# Reviewing a minibinder against a VOC family protein

A phenylalanine on one strand of the target, a VOC family protein from Actinomycetes, lies where a strand, a loop and the helix of a 78-residue minibinder meet. Structures and outcomes here all come from computation rather than measurement.

Target: MDVPEHYQHAVIPHIMVDDAAAAIDFYTRAFGASELFRLDGGHGRIVHAEISIEGSTLMLGDPEPPFAPPGATTPVALHVYVPDVDALTERAVAAGAELLAPPADMAYGARQSMLRDPFAHIWIFLTPLDA

Starting binder: SHELLLKVHEQGEYTAKLFEAESEDPNMVKFILRIFRKSDGKEVQKVEYELPKEVGEYRAKRYFIILARSWIEEIEDQ

The two are predicted to dock like this:
């Protein structure tokens, strides 16, 4: 059994989103994701899908036991380095994300924003600051 | 077009079969899921999808099981 190259040497997030078809559309529009494939299990239910964000794979699907989408809080934040955090943040908010922290220069040398997407997952986007 | 039977899954009154077919995209493999009712042998559902070829046969068969269960449950709930 061969492990696909893009799964090797990585921890691949597998998130639950309530309406995964809508989530793929949002991640495409807001975060520049590319859909790799989706598996439609009937009545618009996505039993598994994979997207690429900045070259990394994210797995997602409609919730199924024992998993659930996030509640009011989540133990996980998804960090992504992007070319332009200001542009991404503006685009994501326009697409429906909640701005938790606006883009700001951080002491550790990156410009950072924090967003909650419409499916309750928390994202931290970063652009390295010029030296 | 030529379809190659890869796997069978039986659940309740239904038999689901996974077929592989030729894709127009050389980086993809086309799959056809067909669900038959055992009592009369009729095809009650057909689902076509494509996966990147690097997903591999083992994972494709696992995804088929997940898909087949989902579609059979939809049929049983009607």
């Amino acid at each position: 059994m061969d492990v696909p190259e893009h799964y090797q040497h990585a921890v691949i997030p597998h998130i639950m989103v309530d309406d995964a078809a809508a989530a793929i559309d949002f991640y495409t529009r807001a975060f520049g994701a590319s859909e790799l494939f989706r598996l439609d299990g009937g009545h618009g239910r996505i039993v598994h899908a994979e997207i690429s964000i900045e070259g990394s794979t994210l797995m997602l699907g409609d919730p199924e036991p024992p998993f659930a989408p996030p509640g009011a809080t989540t133990p996980v934040a998804l960090h992504v380095y992007v070319p332009d955090v200001d542009a991404l943040t503006e685009r994501a908010v326009a697409a429906g994300a909640e701005l938790l922290a606006p883009p700001a220069d951080m002491a550790y040398g990156a410009r950072q924003s924090m967003l909650r997407d419409p499916f309750a997952h928390i994202w931290i986007f970063l652009t390295p600051l010029d030296a | 077009s030529h379809e190659l039977l890869l796997k069978v899954h039986e659940q309740g009154e239904y038999t689901a079969k996974l077929f592989e077919a030729e894709s127009e995209d050389p980086n993809m493999v086309k799959f056809i899921l067909r669900i038959f009712r055992k009592s009369d042998g009729k095809e009650v559902q057909k689902v076509e999808y494509e996966l990147p070829k690097e997903v591999g046969e083992y994972r494709a068969k696992r995804y088929f099981i997940i898909l087949a269960r989902s579609w059979i449950e939809e049929i049983e709930d009607q």

Substitutions always refer to the binder, and the starting design is the first lead.

## Round 1: H9Y/R59E

H9, on the first strand, has no stable target contact, while helix residue R59 rests against target Y7. The variant is predicted to bind tighter and becomes the current lead.

Y9 stays off the interface. E59 hydrogen-bonds to target Y7 and reaches F37, despite approaching the like-charged E50, while binder V55 and Y58 gain contacts near the target's N-terminus. Neither substitution can be credited alone.

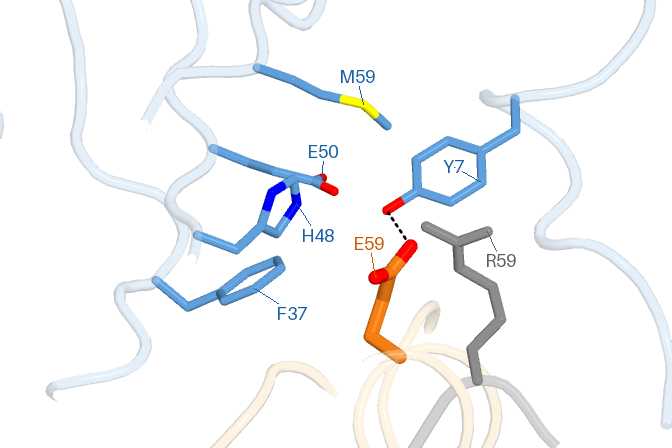
R59E near target Y7, F37 and E50, with the old side chain gray, the new one orange and target residues blue. Each close-up shows one of several predicted models, with close polar atoms joined by dashes; a bond that most other predictions lack is treated as absent in the text.

## Round 2: K61I/Y63N/S70T/W71K

Along the helix, K61 touches target M1, Y63 meets L39 and H48, and S70 and W71 hydrogen-bond to the backbone of G41 and D40, respectively. With these substitutions, modelled binding weakens sharply, and the lead stands.

I61 loses target M1, N63 drops a hydrogen bond to H48, T70 only grazes G41, and K71 bonds to G41 without covering the loop. Removing two aromatic rings plausibly costs buried surface.

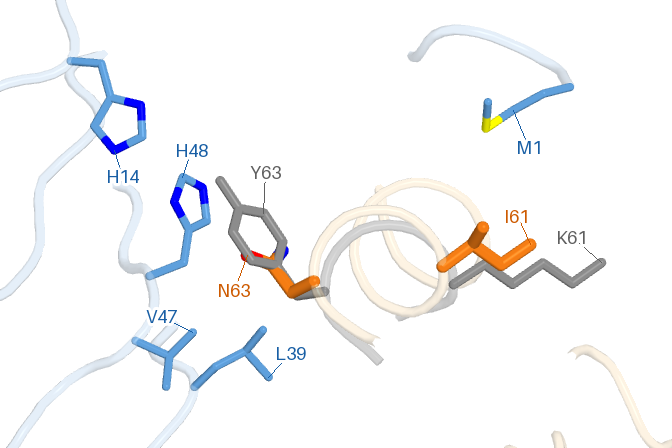
Y63N and K61I near target M1, L39 and H48.

## Round 3: P52W/Y63S/L67K/E74N

P52 touches target F37, Y63 and L67 share L39, and E74 hydrogen-bonds to H43. This set is predicted to hinder binding severely and is dropped.

The variant cannot be placed reliably, so its contacts are unknown. Polar side chains at 63 and 67 may suit the hydrophobic surface poorly.

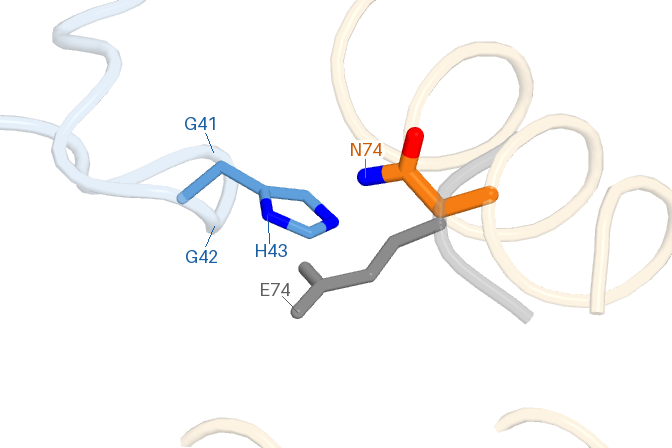
E74N near target G42 and H43, with the variant laid onto the earlier design's pose.

## Round 4: E54Y

Loop residue E54 only brushes target P4 and H6. With tyrosine here, binding is expected to weaken, so E54 stays.

Y54 settles against target H6, an added contact that does not explain the loss.

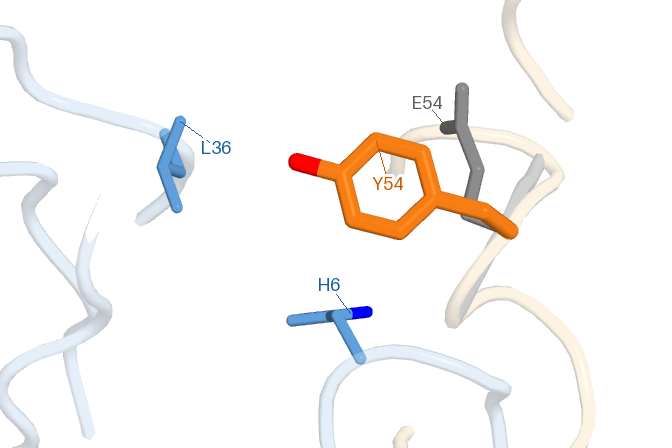
E54Y near target H6 and L36.

## Round 5: E59S/L67I

E59 touches target Y7 and F37, and L67 lies against L39 and V47. The computed effect on binding is about neutral, and the lead is unchanged.

I67 keeps both hydrophobic partners. S59 gives up the hydrogen bond to target Y7 but also removes the like charge near E50, which may roughly cancel.

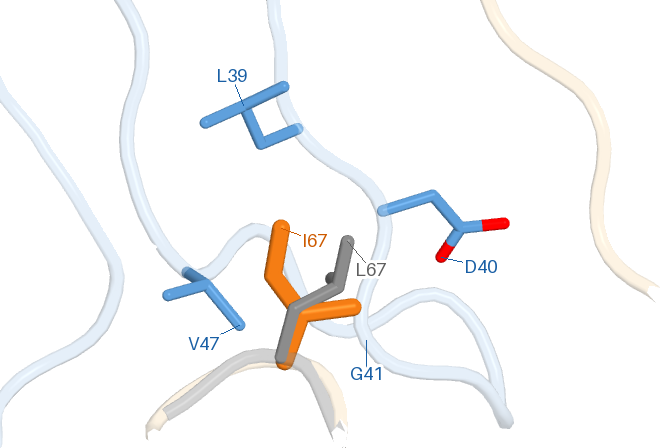
L67I near target L39 and V47.

## Round 6: Y49T/W71F

Strand residue Y49 leans on target L39, and W71 covers D40 through G42. On this prediction, the pair makes binding weaker, so it is set aside.

T49 hardly reaches the target, and F71 lacks the indole NH that bonds to the backbone of target D40. Either loss could be responsible.

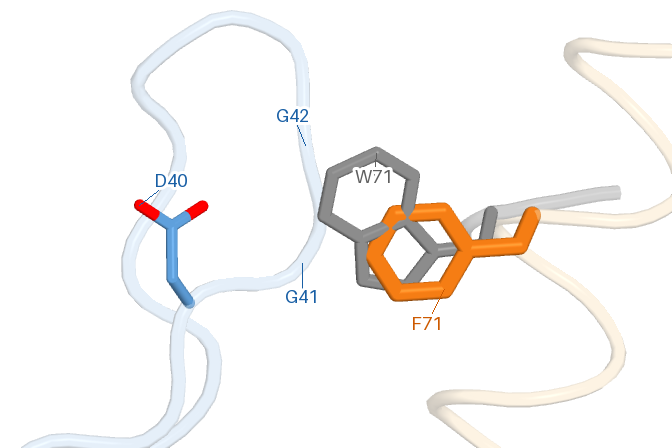
W71F near target D40, G41 and G42.

## Round 7: L51K/E59D/K61R/S70D

L51 touches target F37, E59 meets Y7 and F37, K61 reaches M1, and S70 bonds to the G41 backbone. The variant is predicted to bind far more weakly than the current lead and is discarded.

D59 and R61 keep their predecessors' contacts, and D70 gains a salt bridge to target R45. K51 puts a charged side chain against hydrophobic target F37 and L39, a possible but unisolated cause.

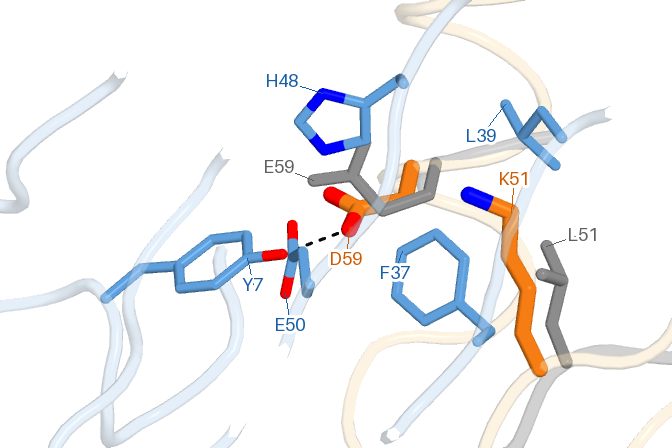
E59D and L51K near target Y7, F37, L39 and E50.

## Round 8: E13D/E59K/I65K/S70D

E13 and I65 have no lasting target contact, E59 sits near target E50, and S70 touches G41. With these substitutions, modelled binding strengthens, and the variant becomes the current lead.

K59 turns a like-charge pairing into a salt bridge with target E50. D70 pairs with target R45, bonds to the G42 backbone and touches V47, while D13 and K65 stay clear. Charge complementarity probably helps, though this round cannot divide the credit.

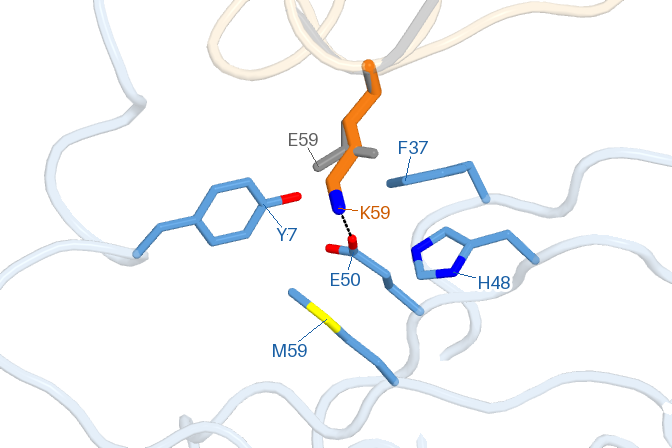
E59K near target Y7, F37 and E50.

## Round 9: K59H

K59 lies along target Y7 and F37 and pairs with E50. Histidine is predicted to hinder binding greatly, so lysine remains.

H59 hydrogen-bonds to target Y7 and E50 and touches F37 and H48, but the salt bridge is gone. Since earlier leads manage without that bridge, the rigid ring may also fit poorly.

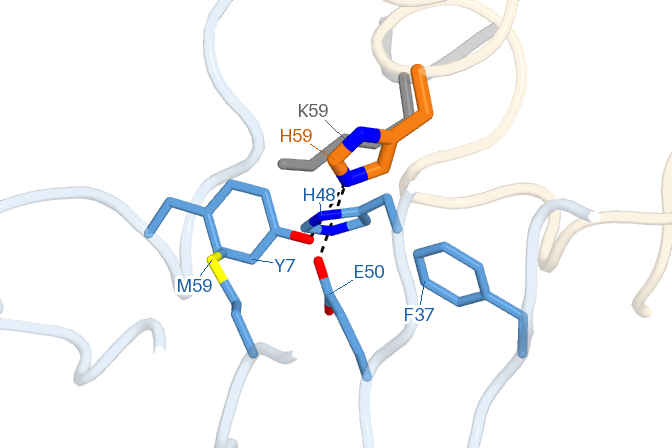
K59H near target Y7, H48 and E50.

## Round 10: K59R/D70S

K59 and D70 form salt bridges with target E50 and R45, respectively. With both replaced, binding is expected to weaken greatly, and the lead holds.

R59 keeps its bridge, but S70 loses target R45 and returns to bonding with G41. Binder D77 also loses its hydrogen bond to target H43. Suspicion falls mainly on the serine.

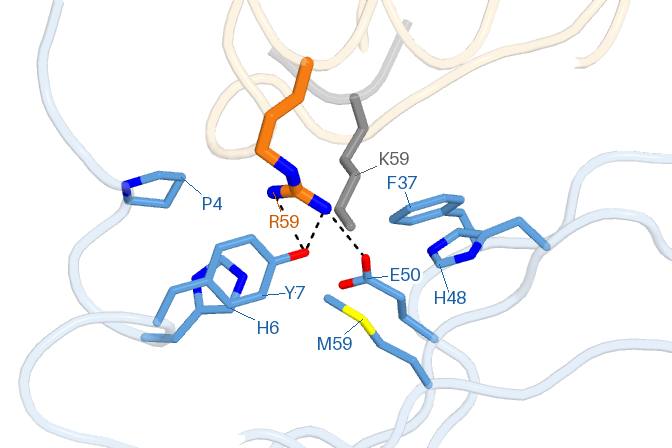
K59R near target P4, Y7 and E50.

## Round 11: K59R

K59, the partner of target E50, now changes alone. The computed effect on binding is roughly neutral, and K59 is retained.

R59 preserves the bridge and adds contacts with target H48 and M59, to no evident benefit. This points to D70S as the source of the loss in round 10.

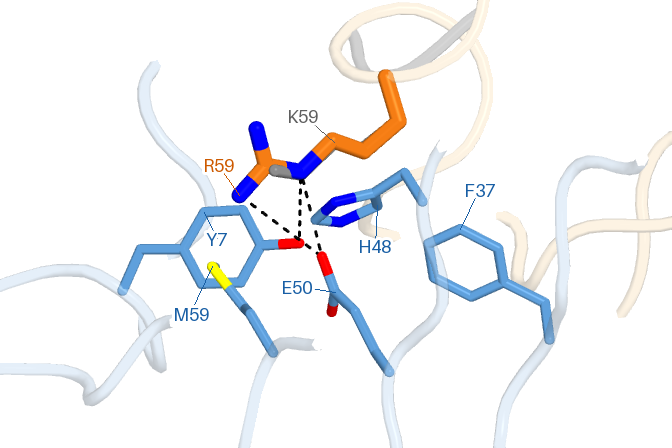
K59R near target H48, E50 and M59.

## Round 12: N27K/K59R

Loop residue N27 has no consistent target contact, while K59 meets target Y7, F37 and E50. On this prediction, binding is little different, and neither substitution is kept.

K27 stays away from the target and R59 again pairs with E50. Binder D70 loses its bond to the target G42 backbone, which suggests that bond is dispensable.

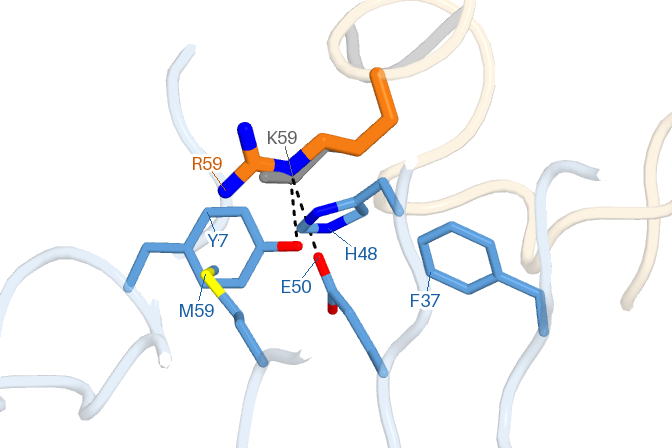
K59R near target Y7, F37 and E50.

## Round 13: E54Y/Y58R/Y63F/E73K

E54 skims target P4 and H6, Y58 covers M1, V3, P4 and Y7, Y63 hydrogen-bonds to H48, and E73 brushes H43. The variant and the current lead are predicted to bind about equally, so the lead stays.

F63 still meets target L39, V47 and H48, suggesting that the ring matters more than the hydroxyl. R58 retains only target M1, while Y54 and K73 make closer contacts, so gains may mask losses.

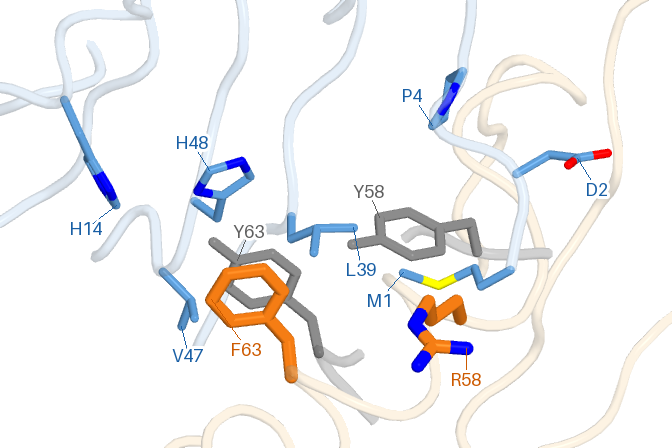
Y63F and Y58R near target M1, P4, L39 and H48.

## Round 14: D70A

D70 touches target G41 and V47, bonds to G42 and pairs with R45. With alanine here, modelled binding weakens, and D70 is kept.

A70 touches only target G41, and binder D77 again loses target H43. Like serine, alanine cannot pair with target R45, which supports a role for the carboxylate.

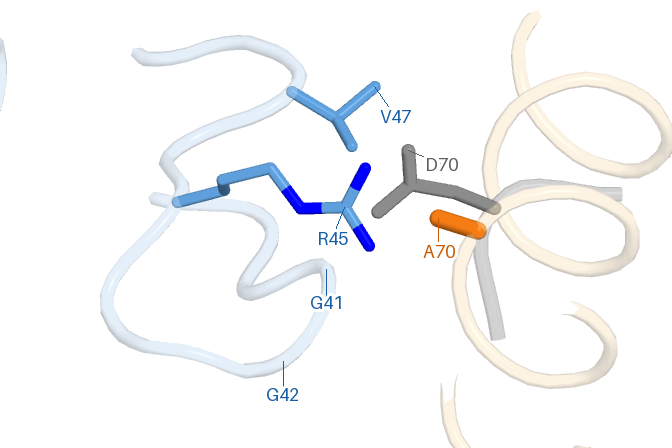
D70A near target G41, G42 and R45.

## Round 15: M28R

M28, on the third strand, has no persistent target contact. Arginine is predicted to help binding, and this variant becomes the current lead.

R28 hydrogen-bonds to the backbone of target L36. Its long side chain apparently extends the interface by bringing a donor within reach of a carbonyl.

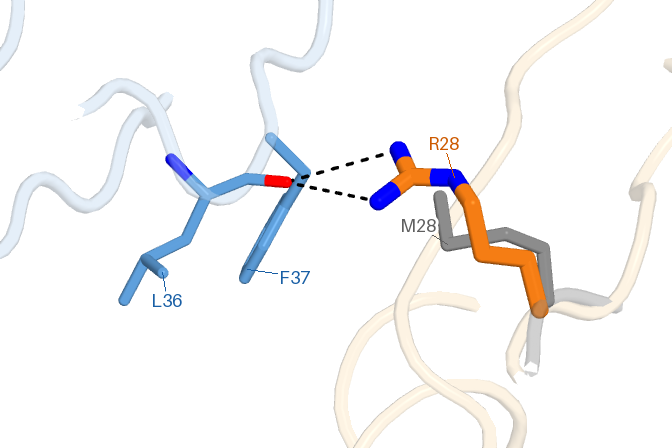
M28R near target L36 and F37.

## Round 16: Y58M/Y63H

Y58 rests on target V3, P4 and Y7, and Y63 on L39, V47 and H48. With this pair, binding is expected to fall steeply, so both tyrosines stay.

M58 touches only target M1 and Y7, H63 loses V47 and the H48 hydrogen bond, and binder Y49 and L51 shed contacts too. Given round 13, the smaller, more polar ring at 63 is the likelier culprit, though it is not tested alone.

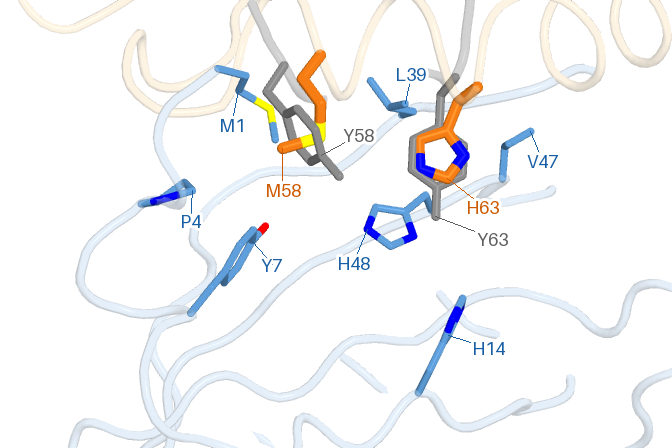
Y58M and Y63H near target Y7, L39, V47 and H48.

## Round 17: I66V

Helix residue I66 lies against target V47. The computed effect of valine on binding is essentially neutral, and I66 remains.

V66 keeps the contact, so the extra methyl group seems to add little.

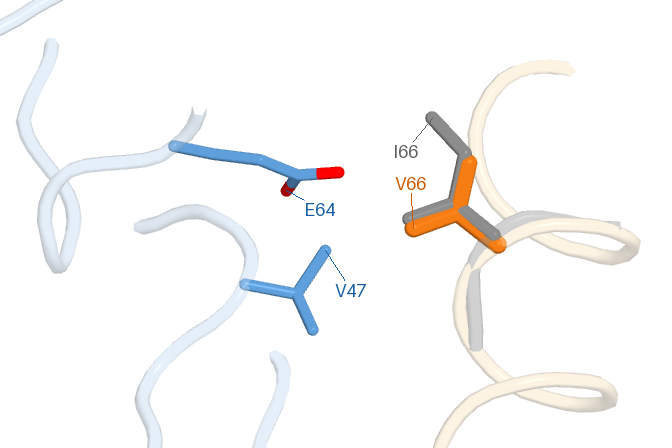
I66V near target V47 and E64.

## The final design

The best design is the lead from round 15, carrying H9Y/E13D/M28R/R59K/I65K/S70D. It is predicted to bind far better than the start, with a confidently modelled interface.

Final binder: SHELLLKVYEQGDYTAKLFEAESEDPNRVKFILRIFRKSDGKEVQKVEYELPKEVGEYKAKRYFKILARDWIEEIEDQ

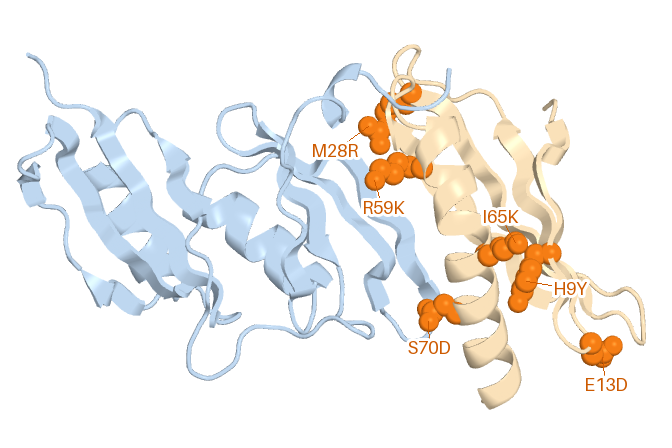
The final complex, with the target pale blue, the binder pale orange and side chains that differ from the start as orange spheres.

## What this target wants

The predictions favor a hydrophobic center over target F37, L39 and V47, supplied by binder Y49, L51, P52, V55, Y63, I66 and L67. Position 63 appears to need tyrosine or phenylalanine, while 66 tolerates valine and 67 appears to accept isoleucine. Binder W71 and E74 cover the target loop from D40 to H43.

Around that center, the predictions favor aspartate at binder position 70 facing target R45 and arginine at 28 reaching the L36 backbone. At 59, lysine and arginine serve about equally opposite target E50, although round 1 shows that a positive charge is not essential.

They disfavor histidine at 59, serine or alanine at 70, and tyrosine alone at 54. With less certainty, because these come in groups, they also disfavor lysine at 51 or 67, smaller polar residues at 63, and replacing Y49 or W71.